The target is an iron ABC transporter substrate-binding protein from Eubacteriales, or possibly one domain of it, and the binder is a helical minibinder of 70 residues.

Target sequence: MKLKKVLLPFLLTFTMVLTGCSTQGSNEAKNNESKKTRVVKDVLGRDVEIPNKVDSIIATGAGALRMVCYMQGQDKVVGVEDIEKKVDISKPYGYVNSELSKLPVIGKGGANGNVAFEEEILKVEPDVIIGAYDEKMAQDVSQKTGIPVVAVSYKGIFDPNMDKSLEIIGDIIDKGDRAKELITYMDKLEKDLKDRTKDIKDEDKQSVYTGAVSFSGKHGFDGTYGKYPPFDAINAKNVVDETGKKGATLIDLEKVMQWNPDIIFLNPEKSSMELVNKQFKENTKLFESLDAIKKGEVYSQISYNYYTTNVELAIADAYYAGSIIYPDKFKDINIKEKADEIFNTMLGKKIYNELENKGLGFGKVKVGE

Starting binder sequence: SKYEELKKILDYGEVDKMIKEIRKLPVKEGIEILQKLMEGYTEHGDAEPLFKMPKLLFELNEKKKKEEKQ

Backbone model:
């Protein structure tokens, strides 16, 4: 019987292959136990020795987990800060990746700074900590946990440090092509916004003001921003820039009346608008002296600074502000479609309709209700 | 109160001035006020204070440990 003789040699060969599979299993275990490492240079310029293969991470400090989510690295995350336990659309990276809220807590975040919980970190045993730390904090966390800390950071939209940080994360999690995709995309958007607006003379620009900016809790109409990044991206004439201030600040209502901006933008969030409307009630004559209020030239700007800058929201804000300030230069833009293009590219999900349904959409804002 | 004074400085965008004023305080008081200021920056925080305030908190905690050992 030819079949039995063929099967017998195959059984012996198959037995030897099974013995080889056990050896392959041992080789896989030996490779997993390998002490092989590589060096990455972090955003601070530090050379950090990390495992050659990185299977698990945590991301700590403002913006670190957001960048990991932009990089589509959330499946490697084994713990989160306490601030990530609340799923909120105002932090779109956590909203889109809501499963992260169920992970073990490994740090406080928020009010206690970027303090890590060393015992909890050791329980989840990450291969690398990606941290929004300075050198002293990075060294302290690494010494206390025995786990490599790679520093990352960025300050806002179109920041070269974000490009650098995304490349670093891409190296750690083996997603270098994703980093290049994001950097190229953001460079394209920055150039697009600039090219639409670069040849407009200052005397031809409408003046603009953004109010109800949230930066140390909620603020009313007098909460504003000098060198406001969405306005800077479109070369807008921000009246607050006369002060020389950079960043979030209160401003006197009387100063805004003197400026009399042609267009006003406000955070449309219910709690912010409650503060604006209280100020309107208390200062009705001042507000009614503003031409933009009289004419209904008041539009939304979505709050984008939740645990530092949500880049996709801030860039969408720039496109919307551009479409209002420079209608002829932006008339090819459908803002809902453009926002969802940005959200889908950065987050992997279209969320504009969900934002709009929560009262966080682009449109006119009524003051005094 | 000292918290209200420092909150005003921060609300007018004077982050470095707020930091300098906190360093002048007794370390325990400085830590308590700084932590209260930082509560407002978890949901609606500008990038620069979100890096500078935790750095200051780390510095003050290290100073507290030194003072307690002396």

The site consists mostly of target loops, including G110–N114, S214–H219, K245–T249 and N305–T308, which offer backbone groups for hydrogen bonding. A target helix adds a packing surface at K136, M137 and D140. All structures and binding effects described here are computed, not measured. Each variant is built on, and compared with, the best design so far, called the template.

## Variant 1: E39F, G45A and L57F

In the starting binder, E39 rests against target A111, G45 makes a backbone hydrogen bond with target N305, and L57 lies on target N112. With the three substitutions, the design scores below the template. Neither phenylalanine finds a steady partner, and the backbone of A45 bonds to target T308 instead. Lost packing or a shifted binder loop could be responsible.

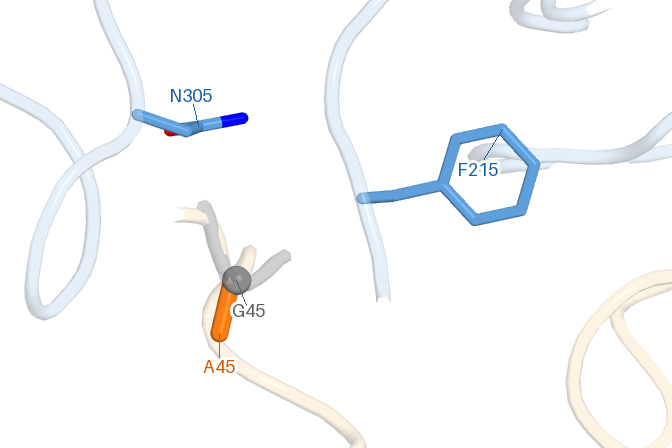
G45A near target F215 and N305, with the old side chain gray, the new one orange and target residues blue. These views use one predicted model apiece and draw its polar contacts as dashes; the description keeps to bonds found in a majority of the models.

## Variant 2: L10Y and L50G

Binder L10 only grazes target F215 and S216, whereas L50 sits against target Y307 and T308. The modelled interface deteriorates. Y10 reaches target S216, but G50 holds no contact, and binder Y41 leaves target F215 and S216. Glycine removes a hydrophobic side chain and tends to destabilize helices, so it plausibly contributes.

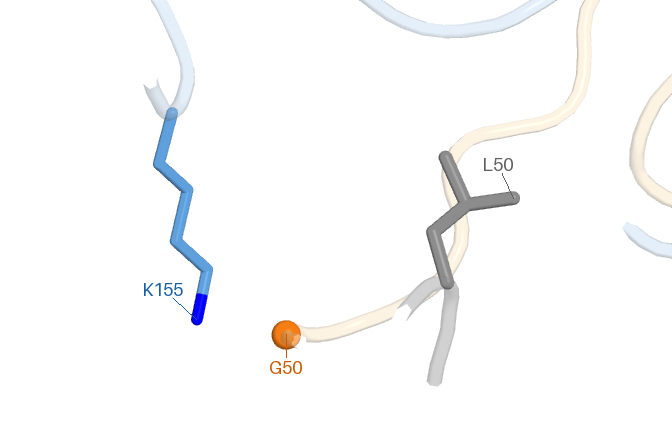
L50G near target K155, with the old binder superimposed on the new pose.

## Variant 3: E43K

Binder E43 makes only slight contact with target N305, Y306 and Y307. Reversing its charge is computed to be favorable, and E43K enters the template. The lysine forms salt bridges with target D88 and E269 and lies along Y306. A positive charge probably suits these acidic neighbors, which would repel glutamate.

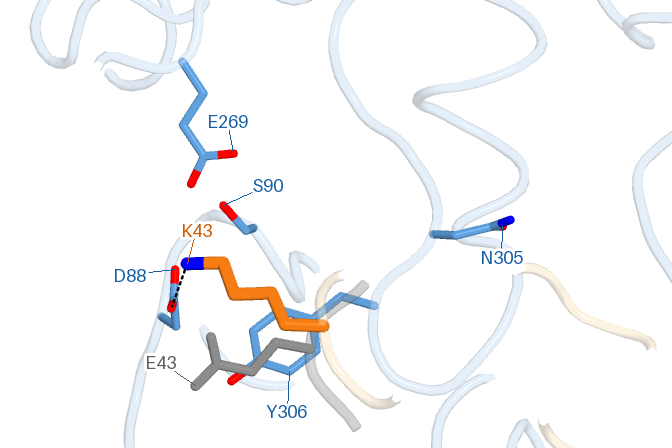
E43K among target D88, S90, E269, N305 and Y306.

## Variant 4: T42V and E62Q

Binder T42 contacts target G110, Y306 and Y307, while E62 sits near the similarly charged target D140. The pair comes out ahead in the prediction and is carried forward. V42 keeps the backbone bond to target Y307 and adds contact with A111, and binder H44 gains hydrogen bonds, although K43 loses its bridge to target D88. Better nonpolar packing by V42, relief of repulsion by the neutral Q62, or both may explain the gain.

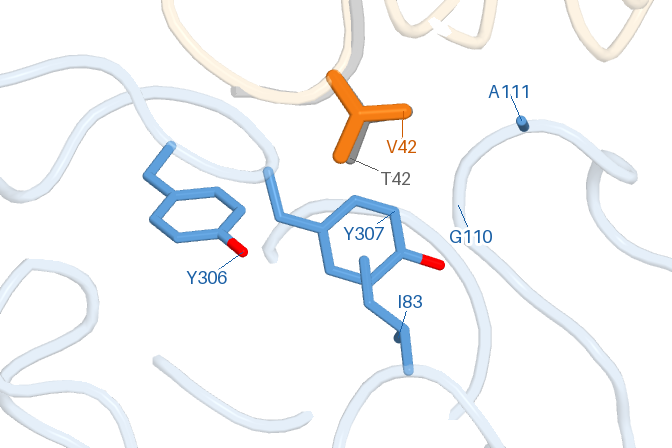
T42V beside target I83, G110, A111, Y306 and Y307.

## Variant 5: M38L

Binder M38 leans on target A111. Leucine here scores below the template, so methionine stays. L38 still touches A111, but binder V42 loses its packing against target A111 and Y306. The branched side chain may disturb its neighbor, though hydrogen bonds gained elsewhere leave the cause uncertain.

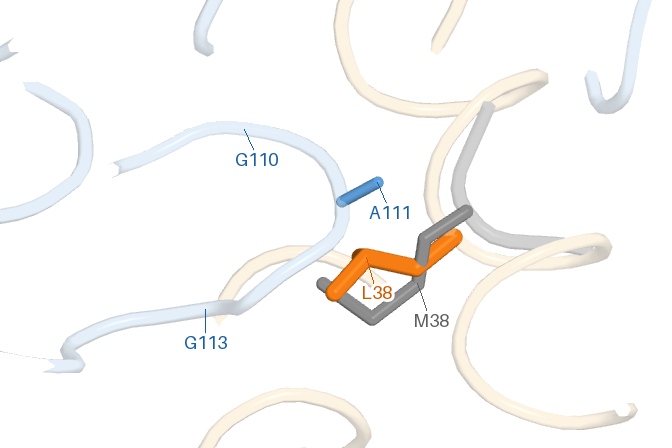
M38L beside target G110, A111 and G113.

## Variant 6: V27T

Binder V27, in helix 3, has no stable contact with the target. The prediction is essentially unchanged, and the template is retained. T27 also stays clear of the target, which probably explains the tolerance.

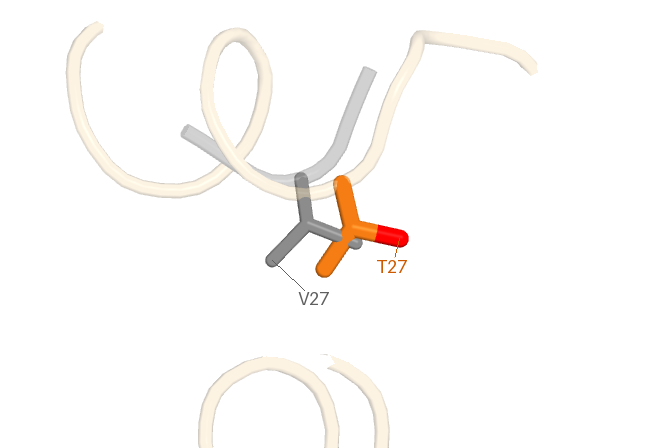
V27T, with no target residue close enough to be drawn.

## Variant 7: D11E, K43R and L57I

Binder D11 hydrogen-bonds to target S216 and H219 and touches L250, K43 pairs with target E269, and L57 rests on target N112. These conservative substitutions are computed to be unfavorable together. E11 loses the H219 hydrogen bond, and I57 slips off N112. R43 keeps the salt bridge but approaches the positive target K218. Any of these changes could carry the cost.

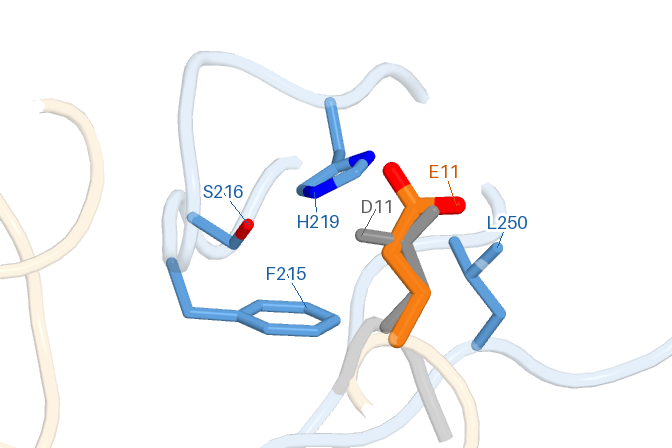
D11E beside target F215, S216, H219 and L250.

## Variant 8: M38L, H44S and P54H

Binder M38 touches target A111, H44 hydrogen-bonds to target G217, E269, S303 and N305, and P54 lies on target G113. The modelled interface improves, and all three substitutions join the template. S44 settles against target S214 and bonds to the backbone of F215, while H54 adds a bond to the backbone of target G110. Replacing proline may also steady helix 4. Because M38L was unfavorable alone, the benefit probably comes from one or both of its companions.

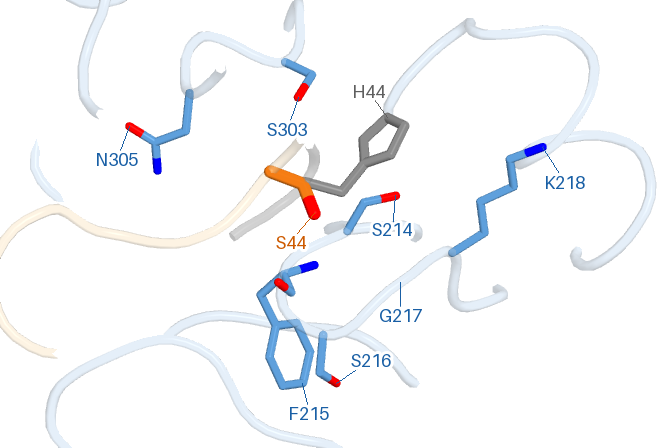
H44S beside target S214–K218, S303 and N305.

## Variant 9: Q35H, L38W and F51M

Binder Q35 hydrogen-bonds to target N112, L38 touches target A111, and F51 covers target Y133 and D134. This variant comes out behind in the prediction. H35 preserves the bond, but M51 retains only Y133. W38 moves onto target G110, with which binder V42 and H54 lose their interactions, suggesting that tryptophan crowds this loop.

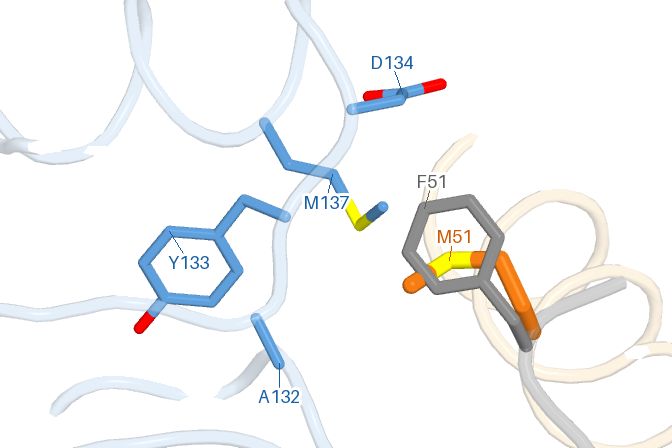
F51M near target A132, Y133, D134 and M137.

## Variant 10: D11N, Y12F and A47F

Binder D11 engages target S216, H219 and L250, Y12 meets target T249 and L250, and A47 touches target K155. The variant scores about level with the template and is not adopted. N11 reproduces the aspartate's contacts, and F12 stays on L250. F47 spreads across target A62, A132, S153–K155 and T308, while binder K55 loses its salt bridge to target D134. Gains and losses may cancel.

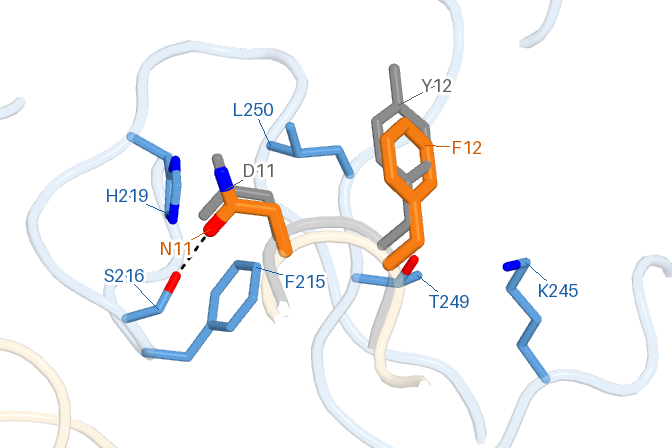
D11N and Y12F near target F215, S216, H219, K245, T249 and L250.

## Variant 11: Y12K, Y41F and S44F

Binder Y12 lies on target L250, Y41 on target F215 and S216, and S44 against target S214 and F215. Little changes in the prediction, so the template stands. K12 gives up L250 but still bonds through its backbone, and F41 packs as tyrosine did, suggesting that the hydroxyl is dispensable. F44 trades the serine's hydrogen bond for broader packing, which may compensate.

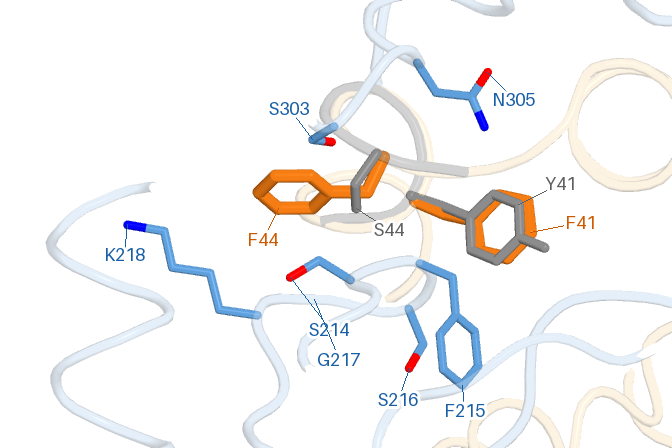
S44F and Y41F beside target S214–K218, S303 and N305.

## Variant 12: E39M, V42M and F58M

Binder E39 touches target A111, V42 sits on target G110 and Y307, and F58 spans target K136, M137 and D140. The triple methionine variant scores far below the template. M39 keeps its contact, M42 shifts its packing from Y307 to target I83, and M58 loses K136. Losing the aromatic ring may matter, but these modest changes do not fully explain so large a drop.

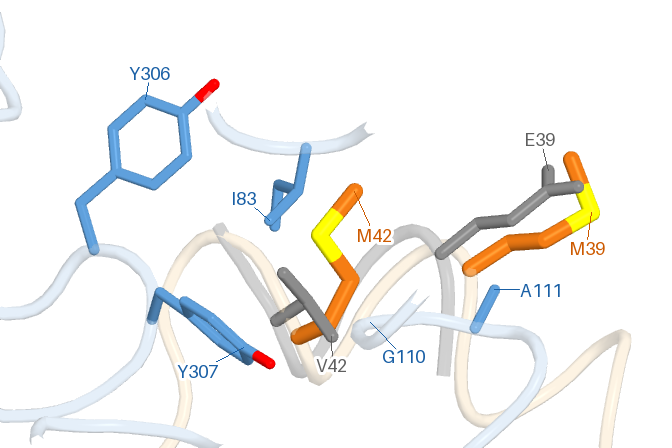
V42M and E39M near target I83, G110, A111, Y306 and Y307.

## Variant 13: Y12H, K43R and L50F

Binder Y12 contacts target T249 and L250, K43 lies along target Y306, and L50 now only brushes target A62, Y307 and T308. The combination is computed to be unfavorable. H12 stays on L250, R43 pairs with target D88, and F50 presses on A62 and Y307. However, binder S44 and D46 both lose hydrogen bonds to target N305, so the added bulk may displace the binder loop.

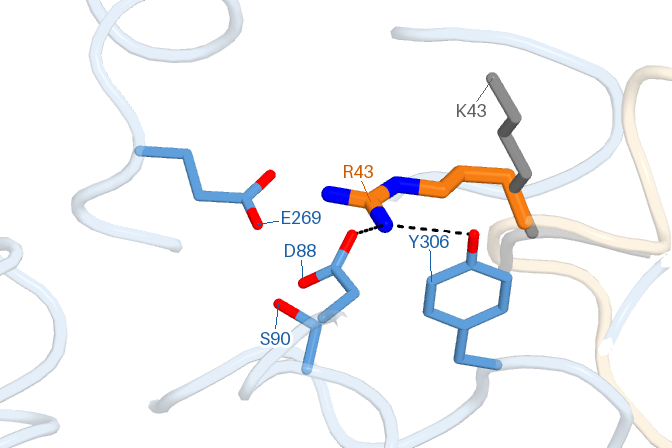
K43R among target D88, S90, E269 and Y306.

## Variant 14: L38P and F58Q

Binder L38 contacts target A111, and F58 lies across the target helix at K136, M137 and D140. The modelled interface deteriorates sharply. P38 still reaches A111, but Q58 hardly meets the helix. A proline within binder helix 3 and the loss of aromatic packing are both plausible causes.

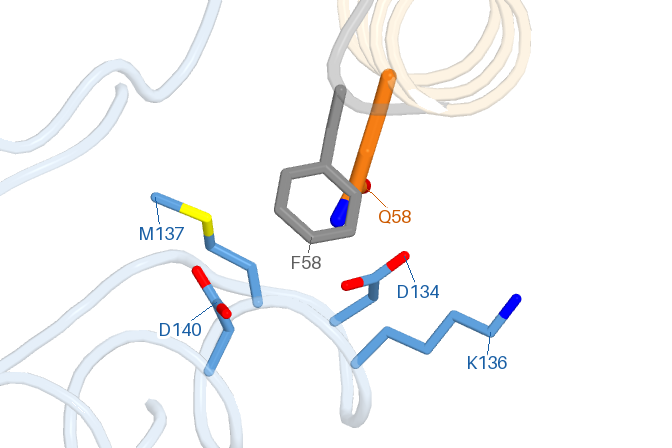
F58Q beside target D134, K136, M137 and D140.

## Variant 15: V42A, F51Y and K65R

Binder V42 touches target G110 and Y307, F51 rests on target Y133 and D134, and K65 is near the positive target K144. The computed effect is roughly neutral, and none of the substitutions is kept. A42 retains the backbone bond to Y307, Y51 bonds to the backbone of target A62 and Y154, and R65 leaves the like charges together. The new bonds may offset the lost packing.

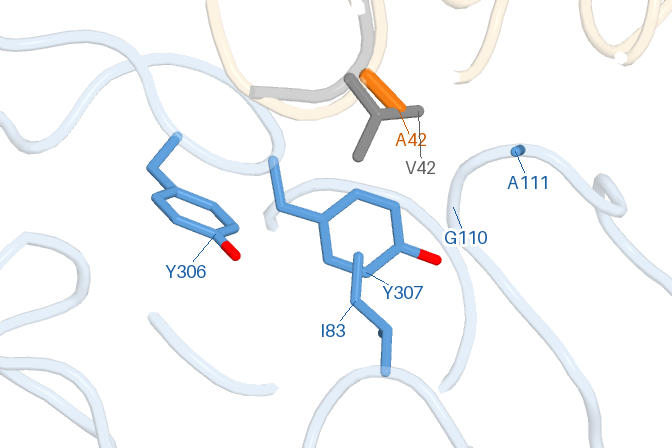
V42A beside target I83, G110, A111, Y306 and Y307.

## Variant 16: K7L and Q35T

Binder K7 hydrogen-bonds to the backbone of target S216, and Q35 to target N112. The variant comes out about even with the template, which remains in place. Both bonds disappear, leaving only glancing contacts, so they probably contribute little.

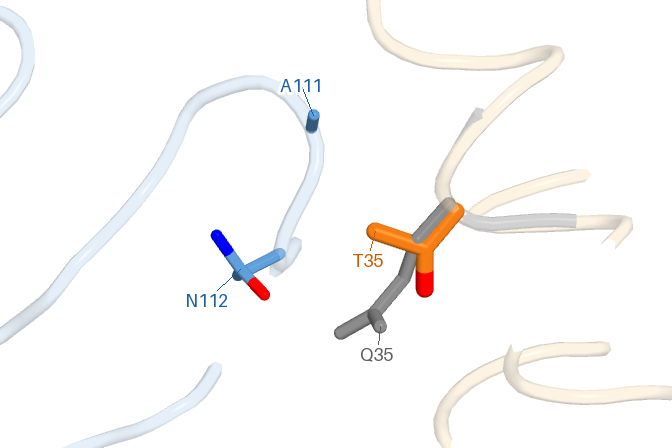
Q35T near target A111 and N112.

## Variant 17: Y41K, K55H and F58K

Binder Y41 covers target F215 and S216, K55 forms a salt bridge with target D134, and F58 rests on target K136, M137 and D140. This design falls far behind in the prediction. No reliable bound arrangement emerges, so its contacts cannot be described. Replacing two aromatic rings with lysines while altering a salt bridge probably removes too much support at once.

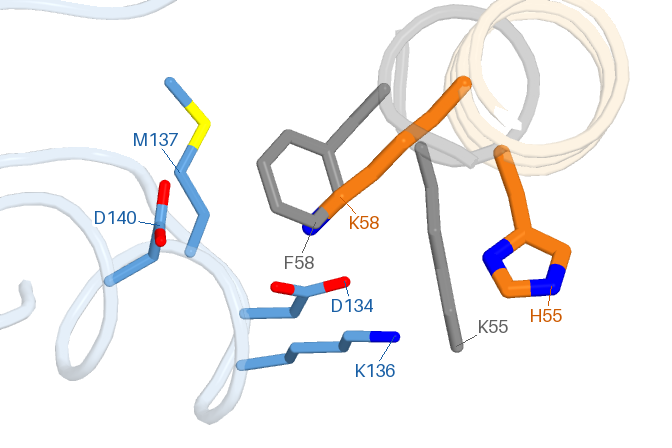
F58K and K55H with target D134, K136, M137 and D140.

## The resulting design

The best design is variant 8, which carries M38L, T42V, E43K, H44S, P54H and E62Q. It scores far above the starting binder, and its interface is predicted with confidence.

Final binder sequence: SKYEELKKILDYGEVDKMIKEIRKLPVKEGIEILQKLLEGYVKSGDAEPLFKMHKLLFELNQKKKKEEKQ

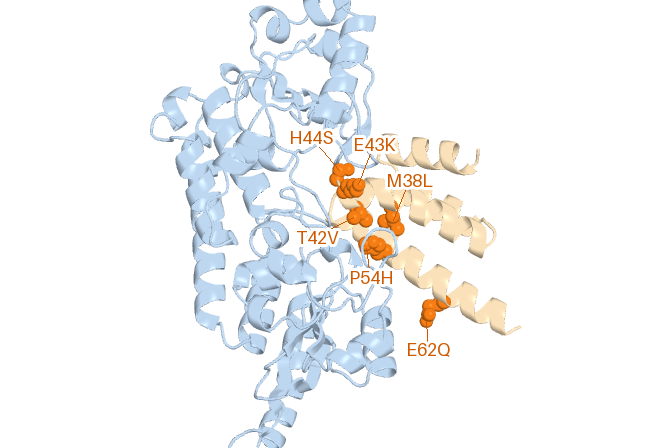
The final complex, with the target pale blue, the binder pale orange and side chains that differ from the start as orange spheres.

The predictions favor a binder whose residues 41–46 fit closely against the target loops, with hydrogen bonds to target F215, N305 and Y307. Within that binder segment, they favor an aromatic ring at 41, a small nonpolar side chain at 42, and lysine at 43. E43K is the only substitution shown to help alone, although its salt bridges do not persist in the final model, where it lies on target Y306. Serine at binder position 44, histidine at 54 and neutral glutamine at 62 belong to favorable combinations, though 44 also appears to accept phenylalanine.

Outside this segment, binder positions 11 and 12 hold the target around T249 and L250, partly through backbone bonds, and tolerate some variation, as do 7 and 35. The predictions favor keeping binder F58 on the target helix: every variant replacing it scores far below the template, although each also carries other substitutions. They disfavor the combinations that replace binder L50 or L57, or that introduce tryptophan or proline at 38, methionine at 42, or arginine at 43. Added contacts alone do not ensure a predicted gain, particularly when existing hydrogen bonds to the target loops are lost.